Mutating a minibinder against TcmP

The target was the three-Cys-motif partner protein TcmP, from Rhizobiaceae.

Target sequence: MISTGQGHRYHWQRERMRGVVFLDPYGMEVSWETVEAVAKTEALDCWYFFPLSGLYRNAPMDPERLDASKVAILNRVFGTSTWRDEWYEHRAHQLDIFGERVVEERRTFDVNRIEAWVGDRLRSVFKGGVLEPMRLHHPNGAPMASLFFAIANPNKAAVRLATEIAGHILTRGI

Starting binder sequence: MRERDELLFKVYKLTLRLFLKARGGKKPTISKGDIEEALRELREEFSGFRVRARAGLFRISDDRYLYLVVLFIVVDDDDD

Predicted complex (target, then binder):
């Protein structure tokens, strides 16, 4: 929790109190409600860590593997059920032996489109915007996660500073 | 770069390093001691500022550590 000090009101030079959090939706089981709470502070910027392993486990290409547990996880992570209709498509694939259409659901979004979708989801609540993510890799070179930086404070000067600082970290390395 | 901006830069960077390190191990979580060490490092380097760190622990179960809110509140240290 944020310590606000002893119940007196802060009259600190407006917008001078800043903070940052790190959220990992799968490893820390962060609900979308927590993401929204961070954004609503308008003072807490956010490193958002999106592991690809969590994506592969919970949003399989084959919807037969998309069981109720995985649906519940994704609904909690993103605070909406719309991901399913957006990531997965129902198509008439072939006719059965009676000439009737067989409808098949398959995931049509690849990792890059889902990454973009996640960025847009974050932008829907972070009024200061969300930087282009950096793809993190395991030591062996395999993609590990997408790292987003989201800015809660909508003030233009605050956004410019946060973007410059976080952008530098994302381009020059940690 | 102004010293306050450097502090904010270090706060962003340190927060990220702390959590990426915690994720890299089999079971690491961020301890209160890790938070206190990070805070001490910032205060030593930026002694002219008031820097606070707080950890919010959001638990699903008695033994489960879901996420940690680490706040480095940067407050101007003088006359305001």
């Amino acid at each position: 929790m944020i310590s606000t000090g002893q119940g007196h009101r802060y009259h600190w030079q407006r917008e001078r109190m800043r903070g940052v959090v790190f959220l990992d939706p799968y490893g820390m089981e962060v609900s979308w409600e927590t993401v929204e709470a961070v954004a609503k502070t308008e003072a807490l910027d956010c490193w958002y860590f999106f592991p690809l392993s969590g994506l592969y486990r919970n949003a399989p290409m084959d919807p037969e593997r998309l069981d109720a547990s995985k649906v519940a996880i994704l609904n909690r992570v993103f605070g909406t059920s719309t991901w399913r209709d957006e990531w997965y498509e129902h198509r008439a694939h072939q006719l059965d032996i009676f000439g009737e259409r067989v409808v098949e659901e398959r995931r049509t979004f690849d990792v890059n489109r889902i990454e973009a979708w996640v960025g847009d989801r974050l932008r829907s609540v972070f009024k200061g915007g969300v930087l282009e993510p950096m793809r993190l890799h395991h030591p062996n070179g395999a993609p590990m996660a997408s790292l987003f930086f989201a800015i809660a404070n909508p003030n233009k000067a605050a956004v410019r500073l946060a973007t410059e600082i976080a952008g530098h970290i994302l381009t020059r390395g940690i | 770069m102004r010293e306050r901006d450097e502090l904010l830069f270090k706060v962003y960077k340190l927060t990220l390093r702390l959590f990426l390190k915690a994720r890299g191990g089999k079971k690491p979580t961020i301890s209160k001691g890790d938070i206190e060490e990070a805070l001490r490092e910032l205060r030593e380097e930026f002694s002219g500022f008031r820097v606070r760190a707080r950890a919010g622990l959001f638990r699903i179960s008695d033994d489960r550590y879901l996420y940690l809110v680490v706040l480095f509140i940067v407050v101007d240290d003088d006359d305001d």

All structures and binding outcomes described here were predicted by computation, and none was measured in an experiment.

Step 1 changed the binder from V to N at position 11, F to I at 19, R to Q at 52 and L to R at 66. Predicted affinity fell sharply, and the starting design remained the running best. I19 kept the contact with target F22 and added W47, while R66 formed a salt bridge with target E29. However, the binder shifted and its L16 lost target F22, a loss of nonpolar packing that may have outweighed those gains.

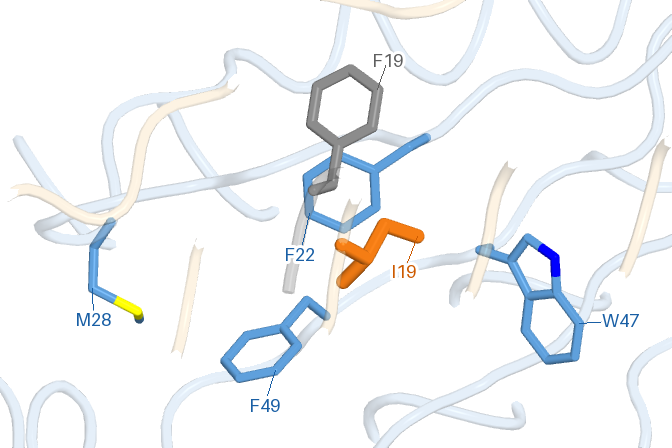
F to I at binder position 19 near target F22, M28, W47 and F49, with the old side chain gray, the new one orange and target residues blue. Dashes in these pictures mark polar contacts in a single prediction; only those that persist from model to model count as bonds in the text.

Step 2 introduced R to E at position 4, F to E at 9, L to E at 16 and V to P at 74. The set was predicted to be strongly deleterious and was discarded. No reliable complex emerged. In the binder's first helix, L16 had lain against target F22, W47, L147 and I174, where burying a charge would probably be costly. Proline may also have disturbed the binder's third strand.

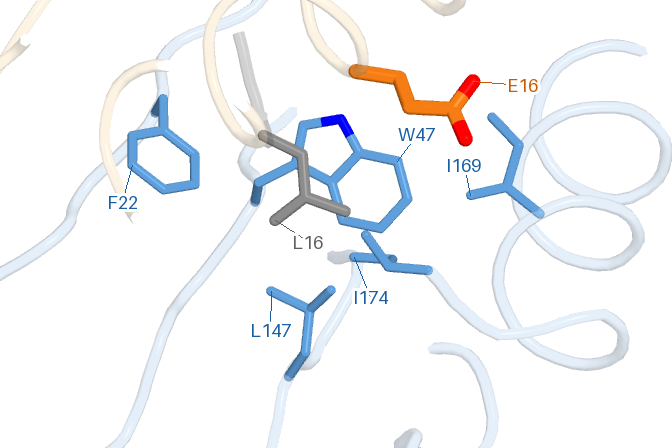
L to E at binder position 16, with target F22, W47, L147, I169 and I174.

Step 3 combined R to M at position 4 with L to K at 71. The pair was expected to hurt and was dropped. Position 4 made no lasting contact with either side chain. On the third strand, L71 had packed against target I2 and L44, whereas K71 reached target M17 and paired with E15 in a shifted complex. An exposed salt bridge may have been a poor trade for hydrophobic contact.

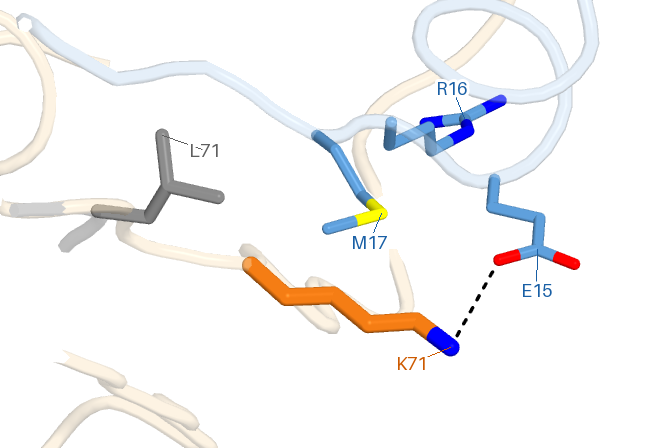
L to K at binder position 71, with the old binder overlaid on the new pose near target E15, R16 and M17.

Step 4 changed K to E at position 13 and R to S at 54. These mutations were predicted to be neutral and were not kept. Both original residues had only grazed the target. As the binder moved, E13 formed a salt bridge with target R172 and S54 hydrogen-bonded to target Y10, apparently without net benefit.

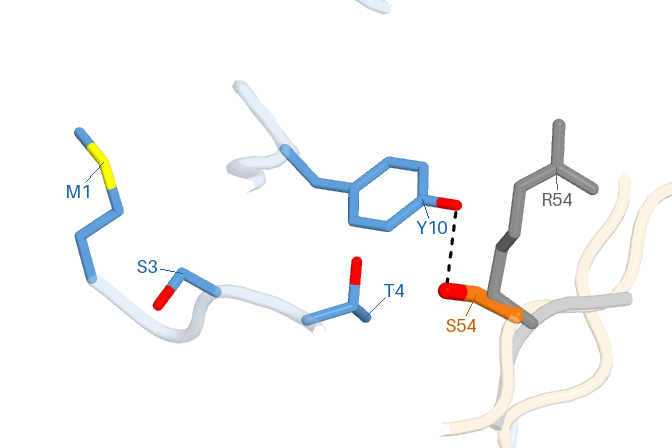
R to S at binder position 54, with target M1, S3, T4 and Y10.

Step 5 made the mutations Y to Q at position 12, R to L at 17, V to R at 70 and L to K at 71. Predicted affinity dropped steeply, leaving the running best unchanged. The binder could not be placed with confidence. Its Y12 had nestled among target V20, F149, A162, I165 and A166 and hydrogen-bonded to D45. Glutamine lacks the ring to fill such a site, although the other mutations may have contributed.

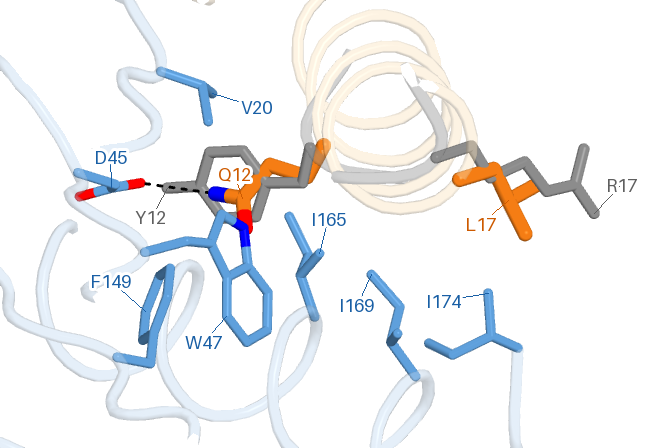
Y to Q at binder position 12 and R to L at 17, with target residues including V20, D45, W47, I165 and I174.

Step 6 paired Y to V at position 12 with R to Y at 54. The combination was predicted to be deleterious and was set aside. V12 retained the backbone hydrogen bond to target W47 and contacts with F149 and I165, but lost V20, D45, A162 and A166. Y54 gained target S3. The shorter side chain at 12 probably left its pocket underfilled.

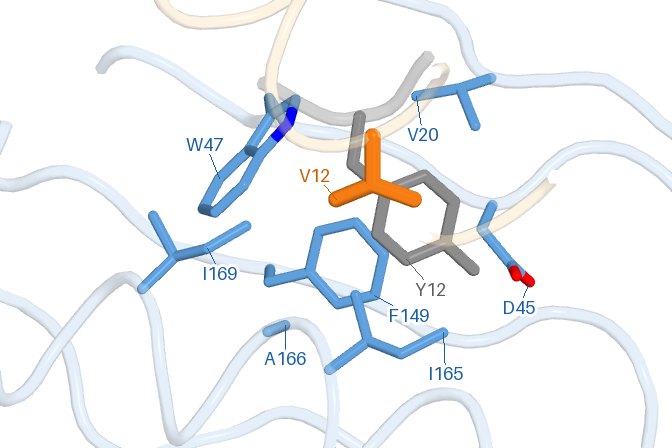
Y to V at binder position 12, with target residues including V20, D45, W47, F149 and I165.

Step 7 changed F to H at position 19 and D to W at 76. Predicted affinity rose, and this design became the running best. H19 preserved ring packing against target F22. In the binder's tail, D76 had only brushed target R16, whereas W76 lay against R18, as suits a broad aromatic ring beside arginine. Binder L20 also gained target L136. Neither mutation was tested alone.

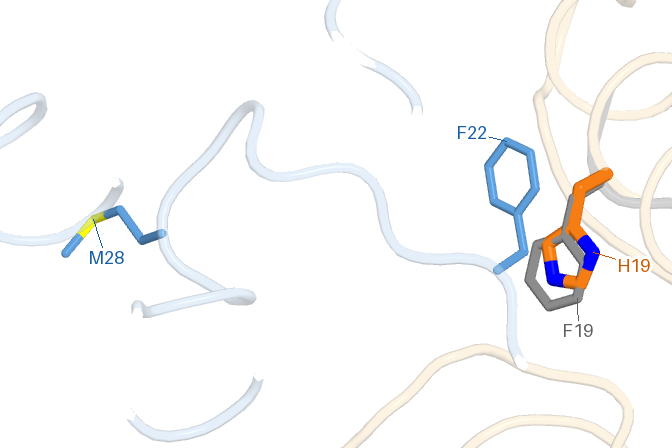
F to H at binder position 19, with target F22 and M28.

Step 8 introduced F to S at position 58 and D to H at 80. Predicted affinity held about level, and neither mutation was retained. Position 58 lost target M1, position 80 lost a salt bridge with target R16, and binder L20 slipped off target F22. These contacts seemed to contribute little in this arrangement.

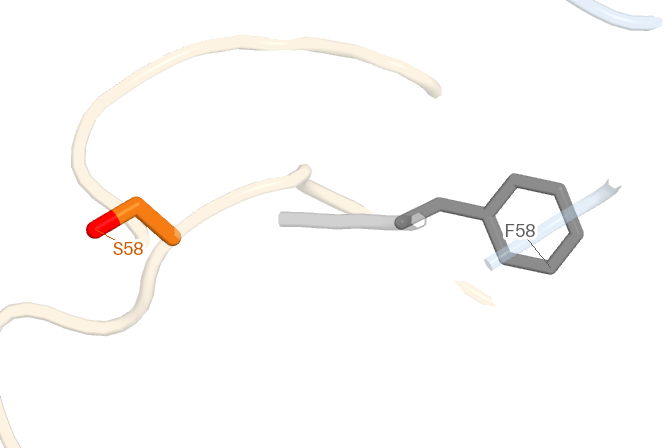
F to S at binder position 58, with the old binder overlaid on the new pose and no target residue near enough to draw.

Step 9 changed R to S at position 52 and W to K at 76. The pair was expected neither to help nor to hurt, so the running best stood. S52 lost a faint contact with target R9, and K76 gave up target R18 and merely skimmed R16. This cautioned against crediting the earlier gain to tryptophan alone.

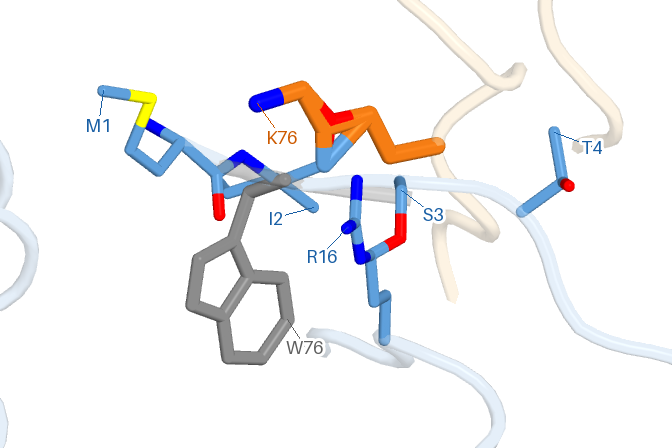
W to K at binder position 76, with the old binder overlaid on the new pose near target residues 1 to 4 and R16.

Step 10 combined F to L at position 9 with F to Y at 58. The effect was predicted to be neutral, and both were left behind. L9 still covered target I165 and I169 but missed H168, and binder L8 lost target R18. Y58 added target Y10 and W12 to M1, so small gains and losses may have cancelled.

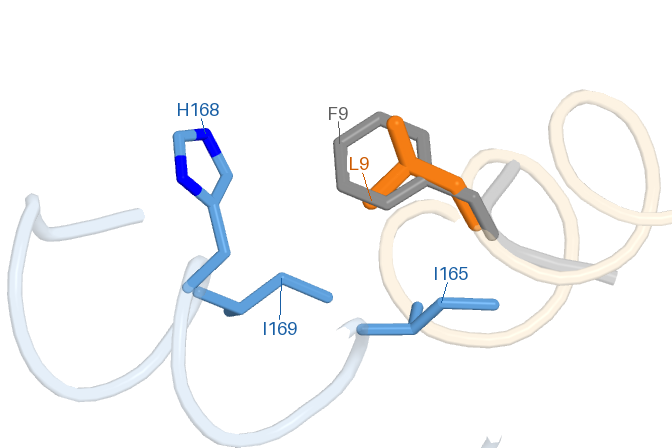
F to L at binder position 9, with target I165, H168 and I169.

Step 11 introduced L to A at position 8, F to M at 9, F to R at 72 and D to Q at 78. A large fall in predicted affinity followed, and the set was rejected. M9 kept its predecessor's contacts, but A8 largely lost target R18, L161 and I165, and R72 scarcely reached target M17. The binder shifted, pulling its Y12 from target A166 and bringing its R59 near the like-charged target R9. Reduced packing was a plausible cause.

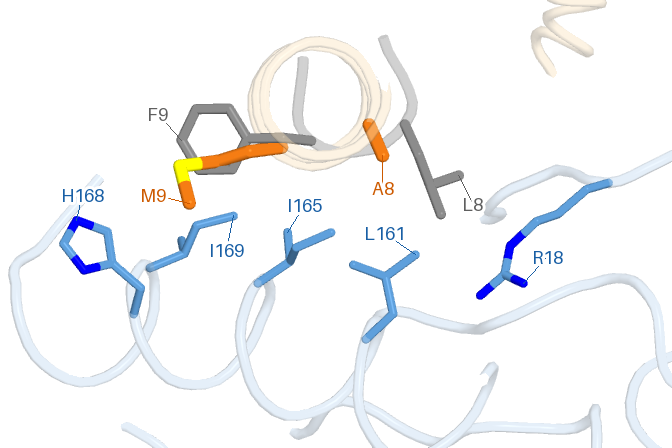
F to M at binder position 9 and L to A at 8, with target R18, L161, I165, H168 and I169.

Step 12 changed I to V at position 60 and I to R at 73. The pair was expected to hurt badly and was not adopted. I73 had made a backbone hydrogen bond with target R18, whereas R73 only packed on target M17. V60 reached target I2 and T34, but binder L8 and L20 lost contacts in the shifted complex. Disturbed strand pairing may explain the decline.

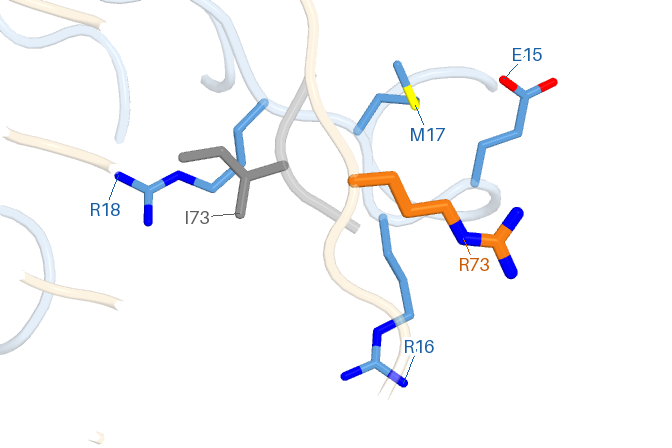
I to R at binder position 73, with target E15, R16, M17 and R18.

Step 13 changed R to V at position 64 and L to I at 66, 68 and 71, all in the third strand. Together they were predicted to be beneficial and gave a new running best. V64 stayed clear of the target, but I66 gained target T34, I68 added L23 to V21, and I71 settled on V21 and L44. As the binder moved, its F58 and I60 engaged target W12, although its L8 and L20 lost some packing. Valine and isoleucine favor strand geometry and may have fitted this one better to the target's sheet.

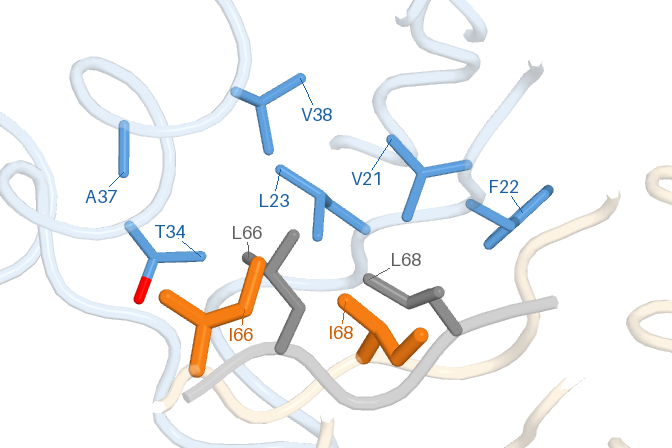
L to I at binder positions 66 and 68, with the old binder overlaid on the new pose near target V21, F22, L23, T34, A37 and V38.

Step 14 introduced L to M at position 20, R to E at 52, I to Q at 73 and D to Q at 78. Predicted affinity fell heavily, and the running best stayed. M20 added target F22 and F49, and position 52 remained out of contact. Q73 exchanged target W12 for M17, while Q78 lost a salt bridge with target R16. Binder I60 and I68 also lost packing as the complex rearranged, again suggesting that the strands were sensitive to disruption.

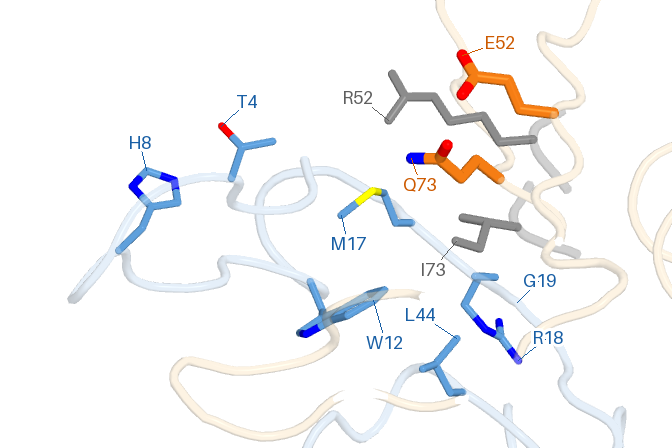
I to Q at binder position 73 and R to E at 52, with target residues including W12, M17, R18 and L44.

Step 15 paired F to E at position 9 with Y to S at 65. This was predicted to be neutral and was not carried forward. E9 kept target I165 but lost H168 and I169, and position 65 remained off the interface. A new hydrogen bond from binder H19 to target D24 and a salt bridge from binder K27 to target E29 may have compensated. Glutamate at 9 was thus unlikely to explain step 2 by itself.

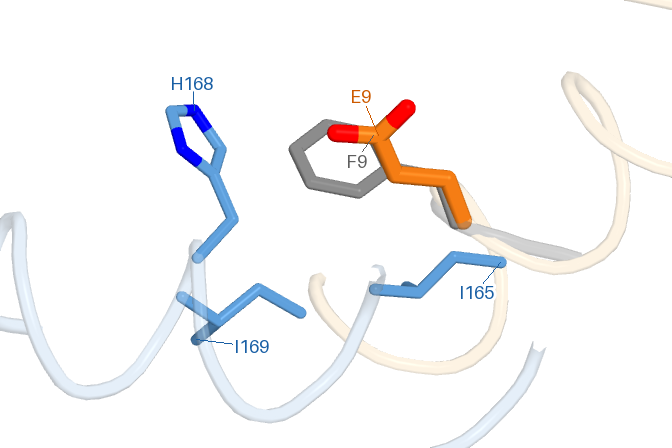
F to E at binder position 9, with target I165, H168 and I169.

Step 16 changed K to R at position 27, R to Q at 54, I to V at 66 and F to W at 72. The set was expected to hurt and was dropped. R27 and Q54 made no persistent contacts, V66 kept target T34, and W72 retained backbone pairing with target V20 while adding packing there. Binder L20 gained contacts, but binder I60 lost target T41 and its backbone bond to W12, and binder I68 lost target L23. These indirect losses may have dominated.

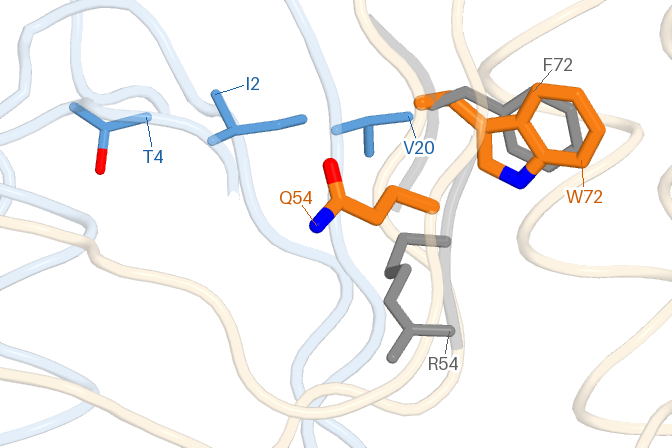
F to W at binder position 72 and R to Q at 54, with target I2, T4 and V20.

Step 17 introduced Y to F at position 12, L to W at 16, F to Y at 58 and I to T at 73. The mutations were predicted to be severely deleterious and were discarded. No dependable binding arrangement was found. Phenylalanine lacks the hydroxyl suited to target D45, tryptophan may have crowded the site beside target F22 and W47, and threonine offers less nonpolar surface to target W12. Their separate effects could not be resolved.

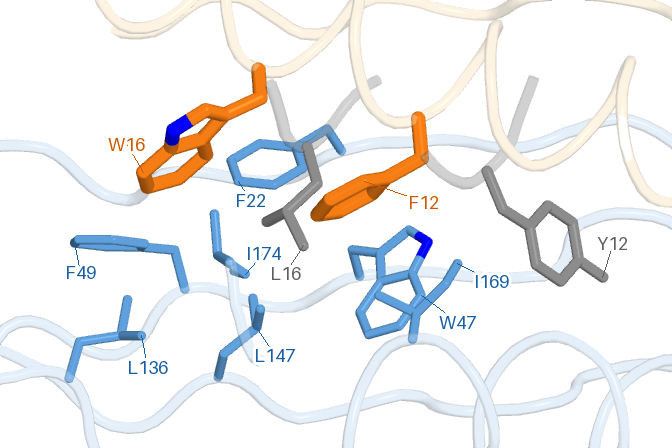
Y to F at binder position 12 and L to W at 16, with target residues including F22, W47, F49, L147 and I174.

The best design overall came from step 13 and included the mutations of step 7. Its predicted affinity was far above that of the starting design, and its interface was modelled with confidence.

Final binder sequence: MRERDELLFKVYKLTLRLHLKARGGKKPTISKGDIEEALRELREEFSGFRVRARAGLFRISDDVYIYIVVIFIVVWDDDD

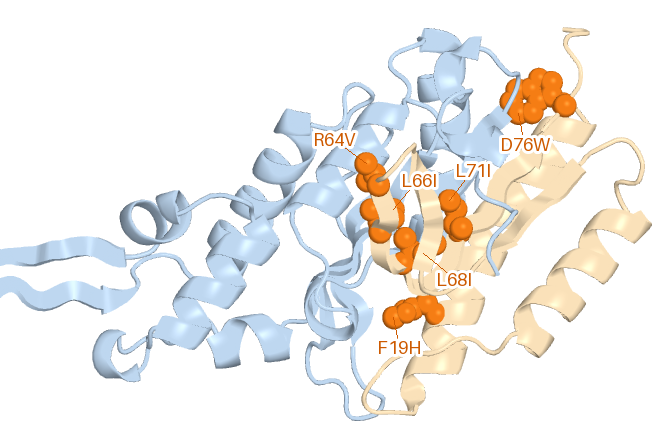
The final complex, with the target pale blue, the binder pale orange and side chains that differ from the start as orange spheres.

The predictions favored a binder that presented both a helix and a strand to this target. On the helix, they favored tyrosine at 12, filling a nonpolar pocket while hydrogen-bonding to target D45, and leucine at 16 against target F22, W47, L147 and I174. Histidine at 19 packed on target F22 and F49, and R23 paired with target D24. Position 9 was more tolerant.

Along the third strand, the favored design paired its backbone with target R18, V20 and F22. Isoleucines at 66, 68 and 71 covered target T34, V21, L23 and L44, while binder F58, I60 and I73 met target W12. The predictions argued against replacing Y12 or L16, and against polar or charged residues at 71 and 73, although each was tested only alongside other mutations. New salt bridges did not by themselves signal higher predicted affinity.